Designing a minibinder against MPT63

The target is the immunogenic protein MPT63 from Mycobacterium tuberculosis.

Target sequence: AYPITGKLGSELTMTDTVGQVVLGWKVSDLKSSTAVIPGYPVAGQVWEATATVNAIRGSVTPAVSQFNARTADGINYRVLWQAAGPDTISGATIPQGEQSTGKIYFDVTGPSPTIVAMNNGMEDLLIWEP

Starting binder sequence: EEHTFFTVIIENIEDDKVKHKLTGKDKDKIKVEVTKIGDNIYEIIVKYKDKESTYEIQKADDEDIVNLLLSTIER

Folding the sequences together gives this model.
Amino acid sequence: AYPITGKLGSELTMTDTVGQVVLGWKVSDLKSSTAVIPGYPVAGQVWEATATVNAIRGSVTPAVSQFNARTADGINYRVLWQAAGPDTISGATIPQGEQSTGKIYFDVTGPSPTIVAMNNGMEDLLIWEP
Amino acid sequence: EEHTFFTVIIENIEDDKVKHKLTGKDKDKIKVEVTKIGDNIYEIIVKYKDKESTYEIQKADDEDIVNLLLSTIER
Repeated sequence: AYPITGKLGSELTMTDTVGQVVLGWKVSDLKSSTAVIPGYPVAGQVWEATATVNAIRGSVTPAVSQFNARTADGINYRVLWQAAGPDTISGATIPQGEQSTGKIYFDVTGPSPTIVAMNNGMEDLLIWEP
Repeated sequence: EEHTFFTVIIENIEDDKVKHKLTGKDKDKIKVEVTKIGDNIYEIIVKYKDKESTYEIQKADDEDIVNLLLSTIER
């Protein structure tokens, strides 16, 4: 059942209803960042986390736009998924058995987040917490 | 609450048309609309029963096909 909750740094898994695609996500190192986001007018403090996606079964194109950094009180900061750089996690399709690691970035305009959540636009799917 | 997970395969086709296919057991009950909203950027609207979710994704420049694991809420 979802959401699946784990500690930051753990791999949490998702699968389709017929089990043909299984992917794992790991998110770690949520912290303030010195990264410069060209072309995006940052309003607050840039934060980052390190995300790894693992194509456990089937090839998968990661939906990197679903991340939010979240405060203990439930304030969300949506991932800056169009922020491009050599360190930013790639949206490229991953063959079965392979993984991809990169940064995800957030524009934190309020209290500091402690949680990362993957959300489908209505409900949380995966939650990483301290 | 229960989540129904399915995959969407998105292909670029001629004249900026976007072709998509769904897989999964309940695919006939899930309506998906895919719209190109920028260079390699797609908006995906998933409708199931009375629920709607919206996703934005960026395709890599050298890919013709994306395969997404998406979800919708079922009761």

Every structure here is modelled, and every verdict on binding is a prediction scored from such a model, not a measurement.

Variant 1. With the starting binder as the reference, meaning the best design so far, what does the loop change A60N do? Result: Predicted binding is essentially unchanged, and the reference stays. Neither the alanine nor the larger, polar asparagine gives a binder that can be placed reliably on the target.

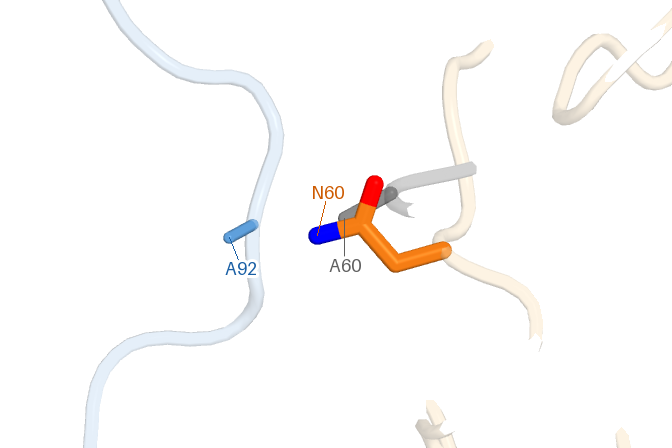
The A60N change near target A92, with the old side chain gray, the new one orange and the target blue. These views use one predicted model apiece and draw its polar contacts as dashes; the text follows the consensus of the predictions, so the two can differ.

Variant 2. What if H3F puts a hydrophobic ring in the binder's N-terminal loop? Result: The variant is probably inferior by the score and is set aside. Phenylalanine lacks histidine's hydrogen-bonding nitrogens, but with both complexes uncertain, no particular contact can be blamed.

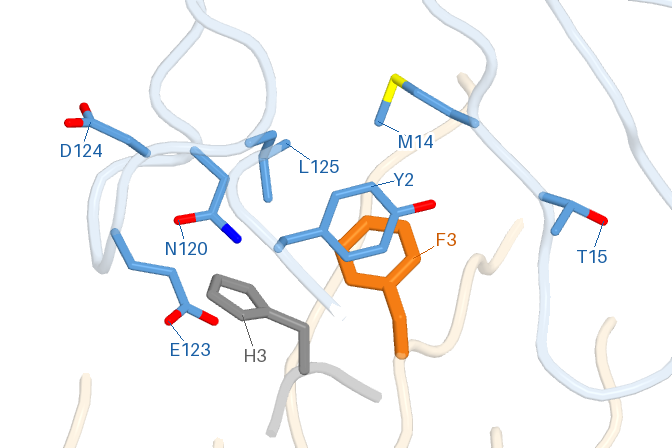
The H3F change, with target residues including Y2, M14, E123 and L125.

Variant 3. How does E1G, which removes the binder's first side chain, fare? Result: It probably diminishes predicted binding, so E1 stays. Glycine removes a negative charge and loosens the terminus, but there is no dependable binding geometry to explain the outcome.

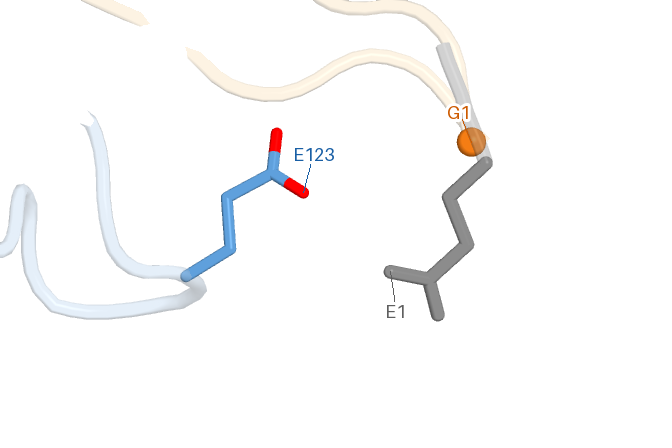
The E1G change beside target E123.

Variant 4. What happens when Y55F takes a hydroxyl off the binder's fifth strand? Result: Expected affinity is likely reduced, and the change is not kept. The ring's position on the target is unresolved before and after, so the hydroxyl's role cannot be read here.

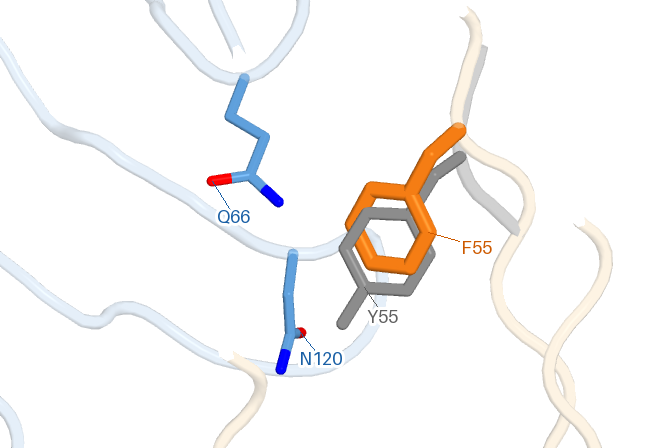
The Y55F change with target Q66 and N120.

Variant 5. Does it matter if T4N exchanges one polar residue for another in the binder's opening loop? Result: By the score this is probably inferior, and the reference stands. An amide replaces a branched alcohol, but the docking remains too uncertain to say why that matters.

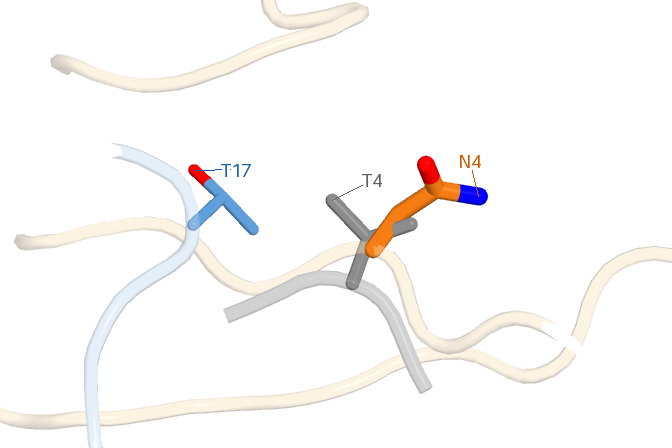
The T4N change next to target T17.

Variant 6. What about a positive charge in that loop, through H3K? Result: Predicted binding probably diminishes, so histidine is retained. Neither flexible lysine nor aromatic phenylalanine seems a good substitute, though no trustworthy contacts show why.

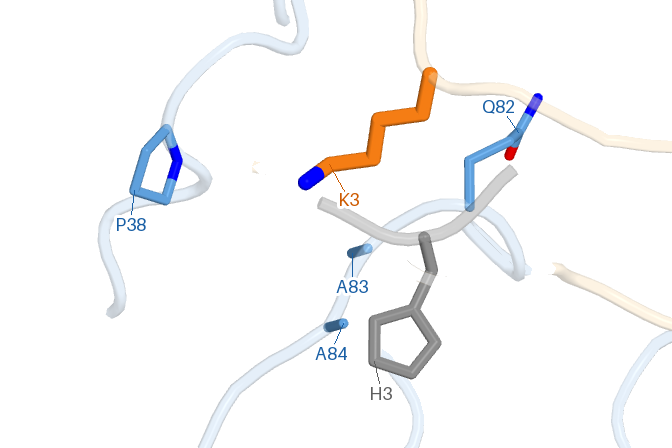
The H3K change near target P38, Q82, A83 and A84, with the old binder overlaid on the new pose.

Variant 7. What follows when T72L makes the binder's C-terminal loop more hydrophobic? Result: A reduction in expected affinity is likely, and T72 stays. Leucine offers more nonpolar surface, yet the binder still finds no well-defined site.

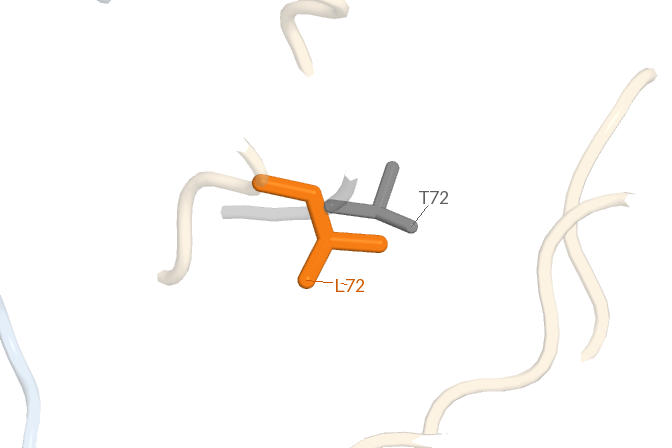
The T72L change, with the old binder overlaid on the new pose and no target residue close enough to draw.

Variant 8. And what does I73P do, one residue further along? Result: It is predicted to boost binding, and this variant becomes the reference. The binder now takes up a credible position, with its P73 resting against target M122. Proline restricts the backbone, so it may steady the loop while offering a nonpolar ring to the methionine.

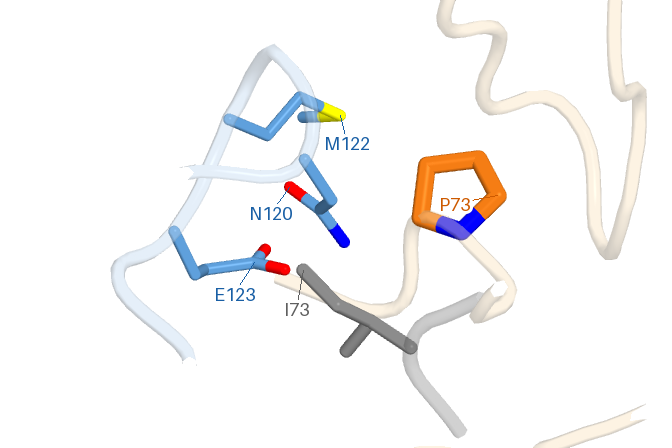
The I73P change with target N120, M122 and E123.

Variant 9. What comes of adding a small side chain to a binder loop with G24S? Result: The change is expected to reduce affinity and is dropped. Binder G24 grazes target T17 and V18, whereas serine grazes only T17. Binder T23 gains contact with target V18 and Q20, including a hydrogen bond to the latter. However, the backbone of binder K25 loses its hydrogen bond to target T17, and binder I41 and I57 part from target W81 and A63. Glycine may permit a loop shape that seats the whole binder better.

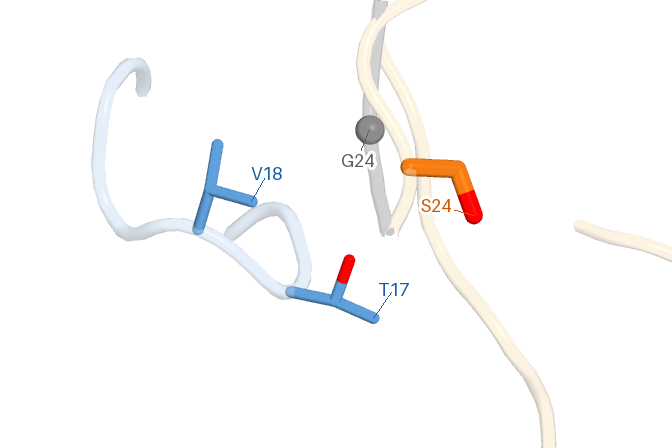
The G24S change alongside target T17 and V18.

Variant 10. How does the binder respond to R75H at its last residue? Result: The two designs are about level by the score, so R75 stays. Histidine keeps the backbone hydrogen bond to target E123 but loses arginine's packing against it. Elsewhere, contacts form with target W81, T61 and G91 while others with N120, A63 and L125 disappear, and these shifts may cancel.

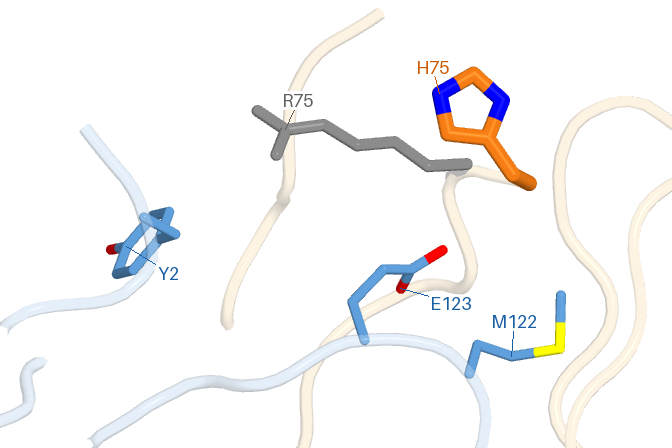
The R75H change near target Y2, M122 and E123.

Variant 11. What does Y55F+Q58K+L68I+L69F do across the binder's fifth and sixth strands? Result: It is predicted to diminish binding greatly and is discarded. In the reference, binder Y55 lies against target Q66 and N120, binder Q58 brushes target W81, Q82 and G91, and binder L68 meets target A63. Binder L69 nestles among target M14, T15, D16 and L23. With the changes, the binder can no longer be placed reliably. A rigid phenylalanine may crowd the site that leucine fills, but none of the four changes can be singled out.

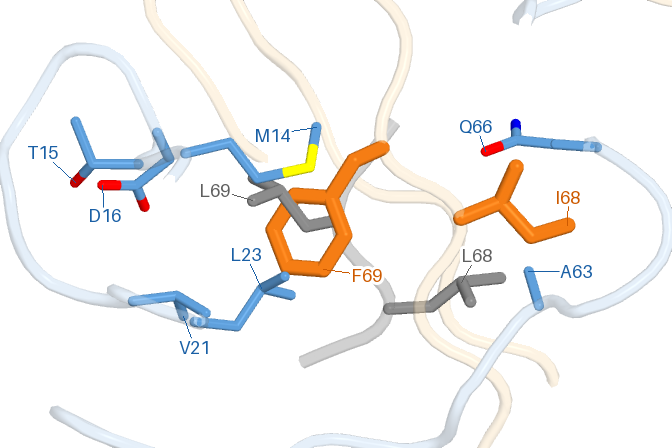
The L69F and L68I changes, with target residues including M14, D16, L23 and A63.

Variant 12. What of Y55F+E56G+Q58R+E63D, in the binder's fifth strand and the following loop? Result: The combination is expected to enhance affinity, and all four changes enter the reference. Binder F55 keeps tyrosine's contacts with target Q66 and N120. Binder G56 retains a backbone hydrogen bond to target S65, but gives up glutamate's salt bridge to target R78 and its packing against W81. Where glutamine made only glancing contact, binder R58 lies against target A84 and hydrogen-bonds to the backbone of target I89. Binder D63 hydrogen-bonds to both side chain and backbone of target T93, whereas the longer glutamate had no lasting partner. Elsewhere, binder I41 gains target Q82, while binder L68, P73 and R75 lose packing against target A63, M122 and E123. The new hydrogen bonds may outweigh these losses, though the credit belongs to the set.

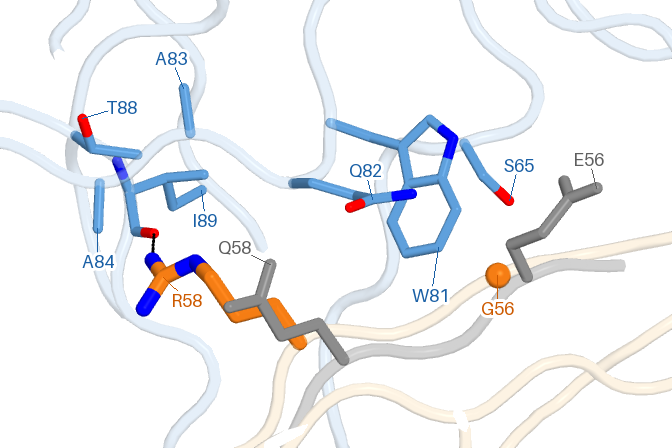
The Q58R and E56G changes, with target residues including S65, W81, A84 and I89.

Variant 13. What happens when T4A trims a side chain in the binder's opening loop? Result: Superior by the score, this variant becomes the reference. Alanine, like threonine, only skims target T17, so direct contact does not explain the gain. Binder E2 now meets target A1, and the backbone of binder D64 hydrogen-bonds to target T93. A smaller residue may let the binder settle, which would fit the probable setback with T4N.

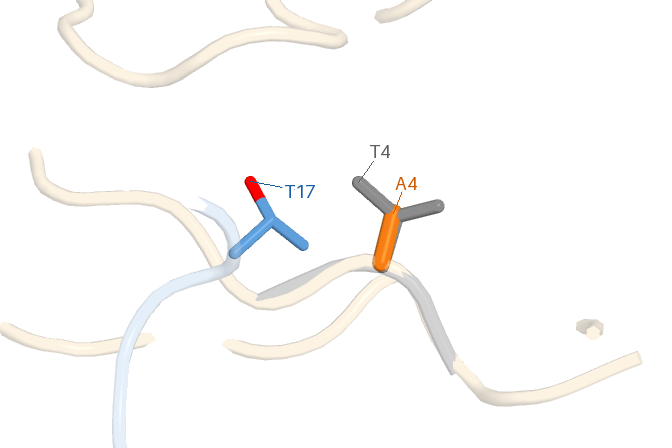
The T4A change next to target T17.

Variant 14. What if F55Y returns the hydroxyl to the binder's fifth strand? Result: Expected affinity hardly moves, and F55 remains. Either ring lies against target Q66. Contacts appear with target Y2, Q66 and T61, while hydrogen bonds to target T17 and I89 and packing against A63 are lost. The hydroxyl seems dispensable here, although removing it was probably unfavorable in the starting binder. This suggests that the gain in variant 12 comes mainly from its other changes.

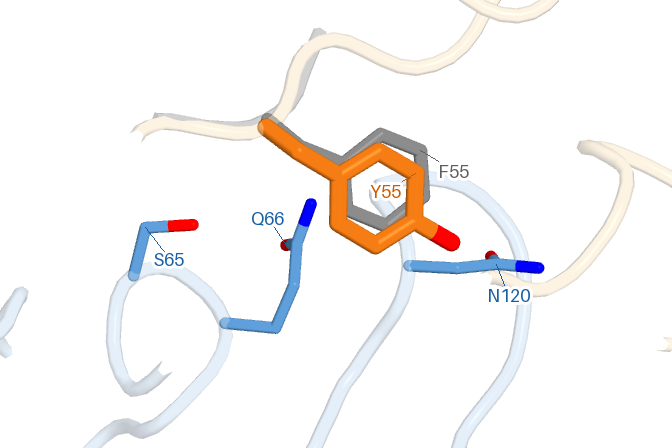
The F55Y change with target S65, Q66 and N120.

Variant 15. How does T23F, a large ring on the binder's second strand, turn out? Result: It is predicted to diminish binding, so T23 stays. Threonine has no consistent partner, and phenylalanine scarcely reaches target Q20. New packing arises against target T61, G91 and A92, but binder E2 leaves target A1, and binder R58 and D63 lose their hydrogen bonds to the backbones of target I89 and T93. The ring may shift the binder while burying little of itself.

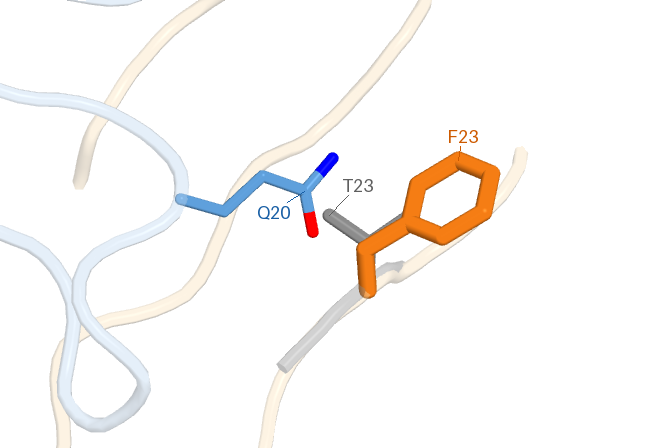
The T23F change beside target Q20.

The best design is variant 13, which carries T4A+Y55F+E56G+Q58R+E63D+I73P. It is far superior to the start by the score, and its interface is predicted with moderate confidence.

Final binder sequence: EEHAFFTVIIENIEDDKVKHKLTGKDKDKIKVEVTKIGDNIYEIIVKYKDKESTFGIRKADDDDIVNLLLSTPER

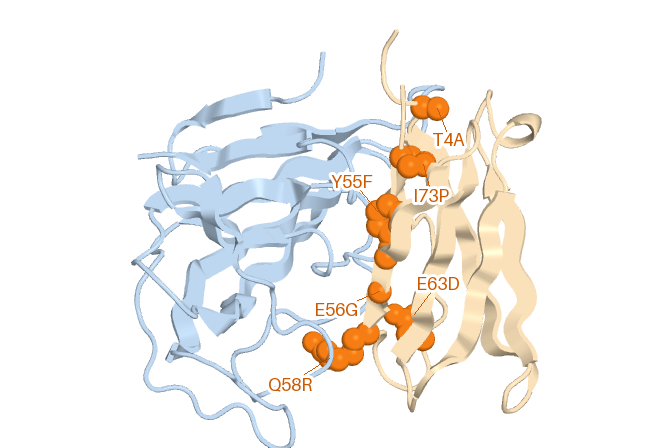
The final complex, with the target pale blue, the binder pale orange and the side chains that differ from the start as orange spheres.

What, then, does MPT63 want from a binder? The predictions favor hydrophobic side chains at binder F5 and L69, which together cover target Y2, M14, L23 and L125. Binder I41 and I57 add nonpolar contact with target W81 and A63, and either phenylalanine or tyrosine at binder position 55 suits target Q66. The binder's backbone matters too, with F5, K25, G56 and V66 hydrogen-bonding to target T17, S65 and T61. Most of these roles are read from the model and not isolated by single changes.

Around this core, the predictions favor polar side chains that reach the target's loops: arginine at binder position 58 for the backbone of target I89, aspartate at 63 for target T93, and binder H3 and R75 for acidic target E123. They also favor alanine at binder position 4, glycine at 24 and proline at 73, perhaps for their effect on loop shape. They argue against a bulky ring at binder position 23, serine at 24 and the combination Y55F+Q58K+L68I+L69F, and more tentatively against phenylalanine or lysine at position 3.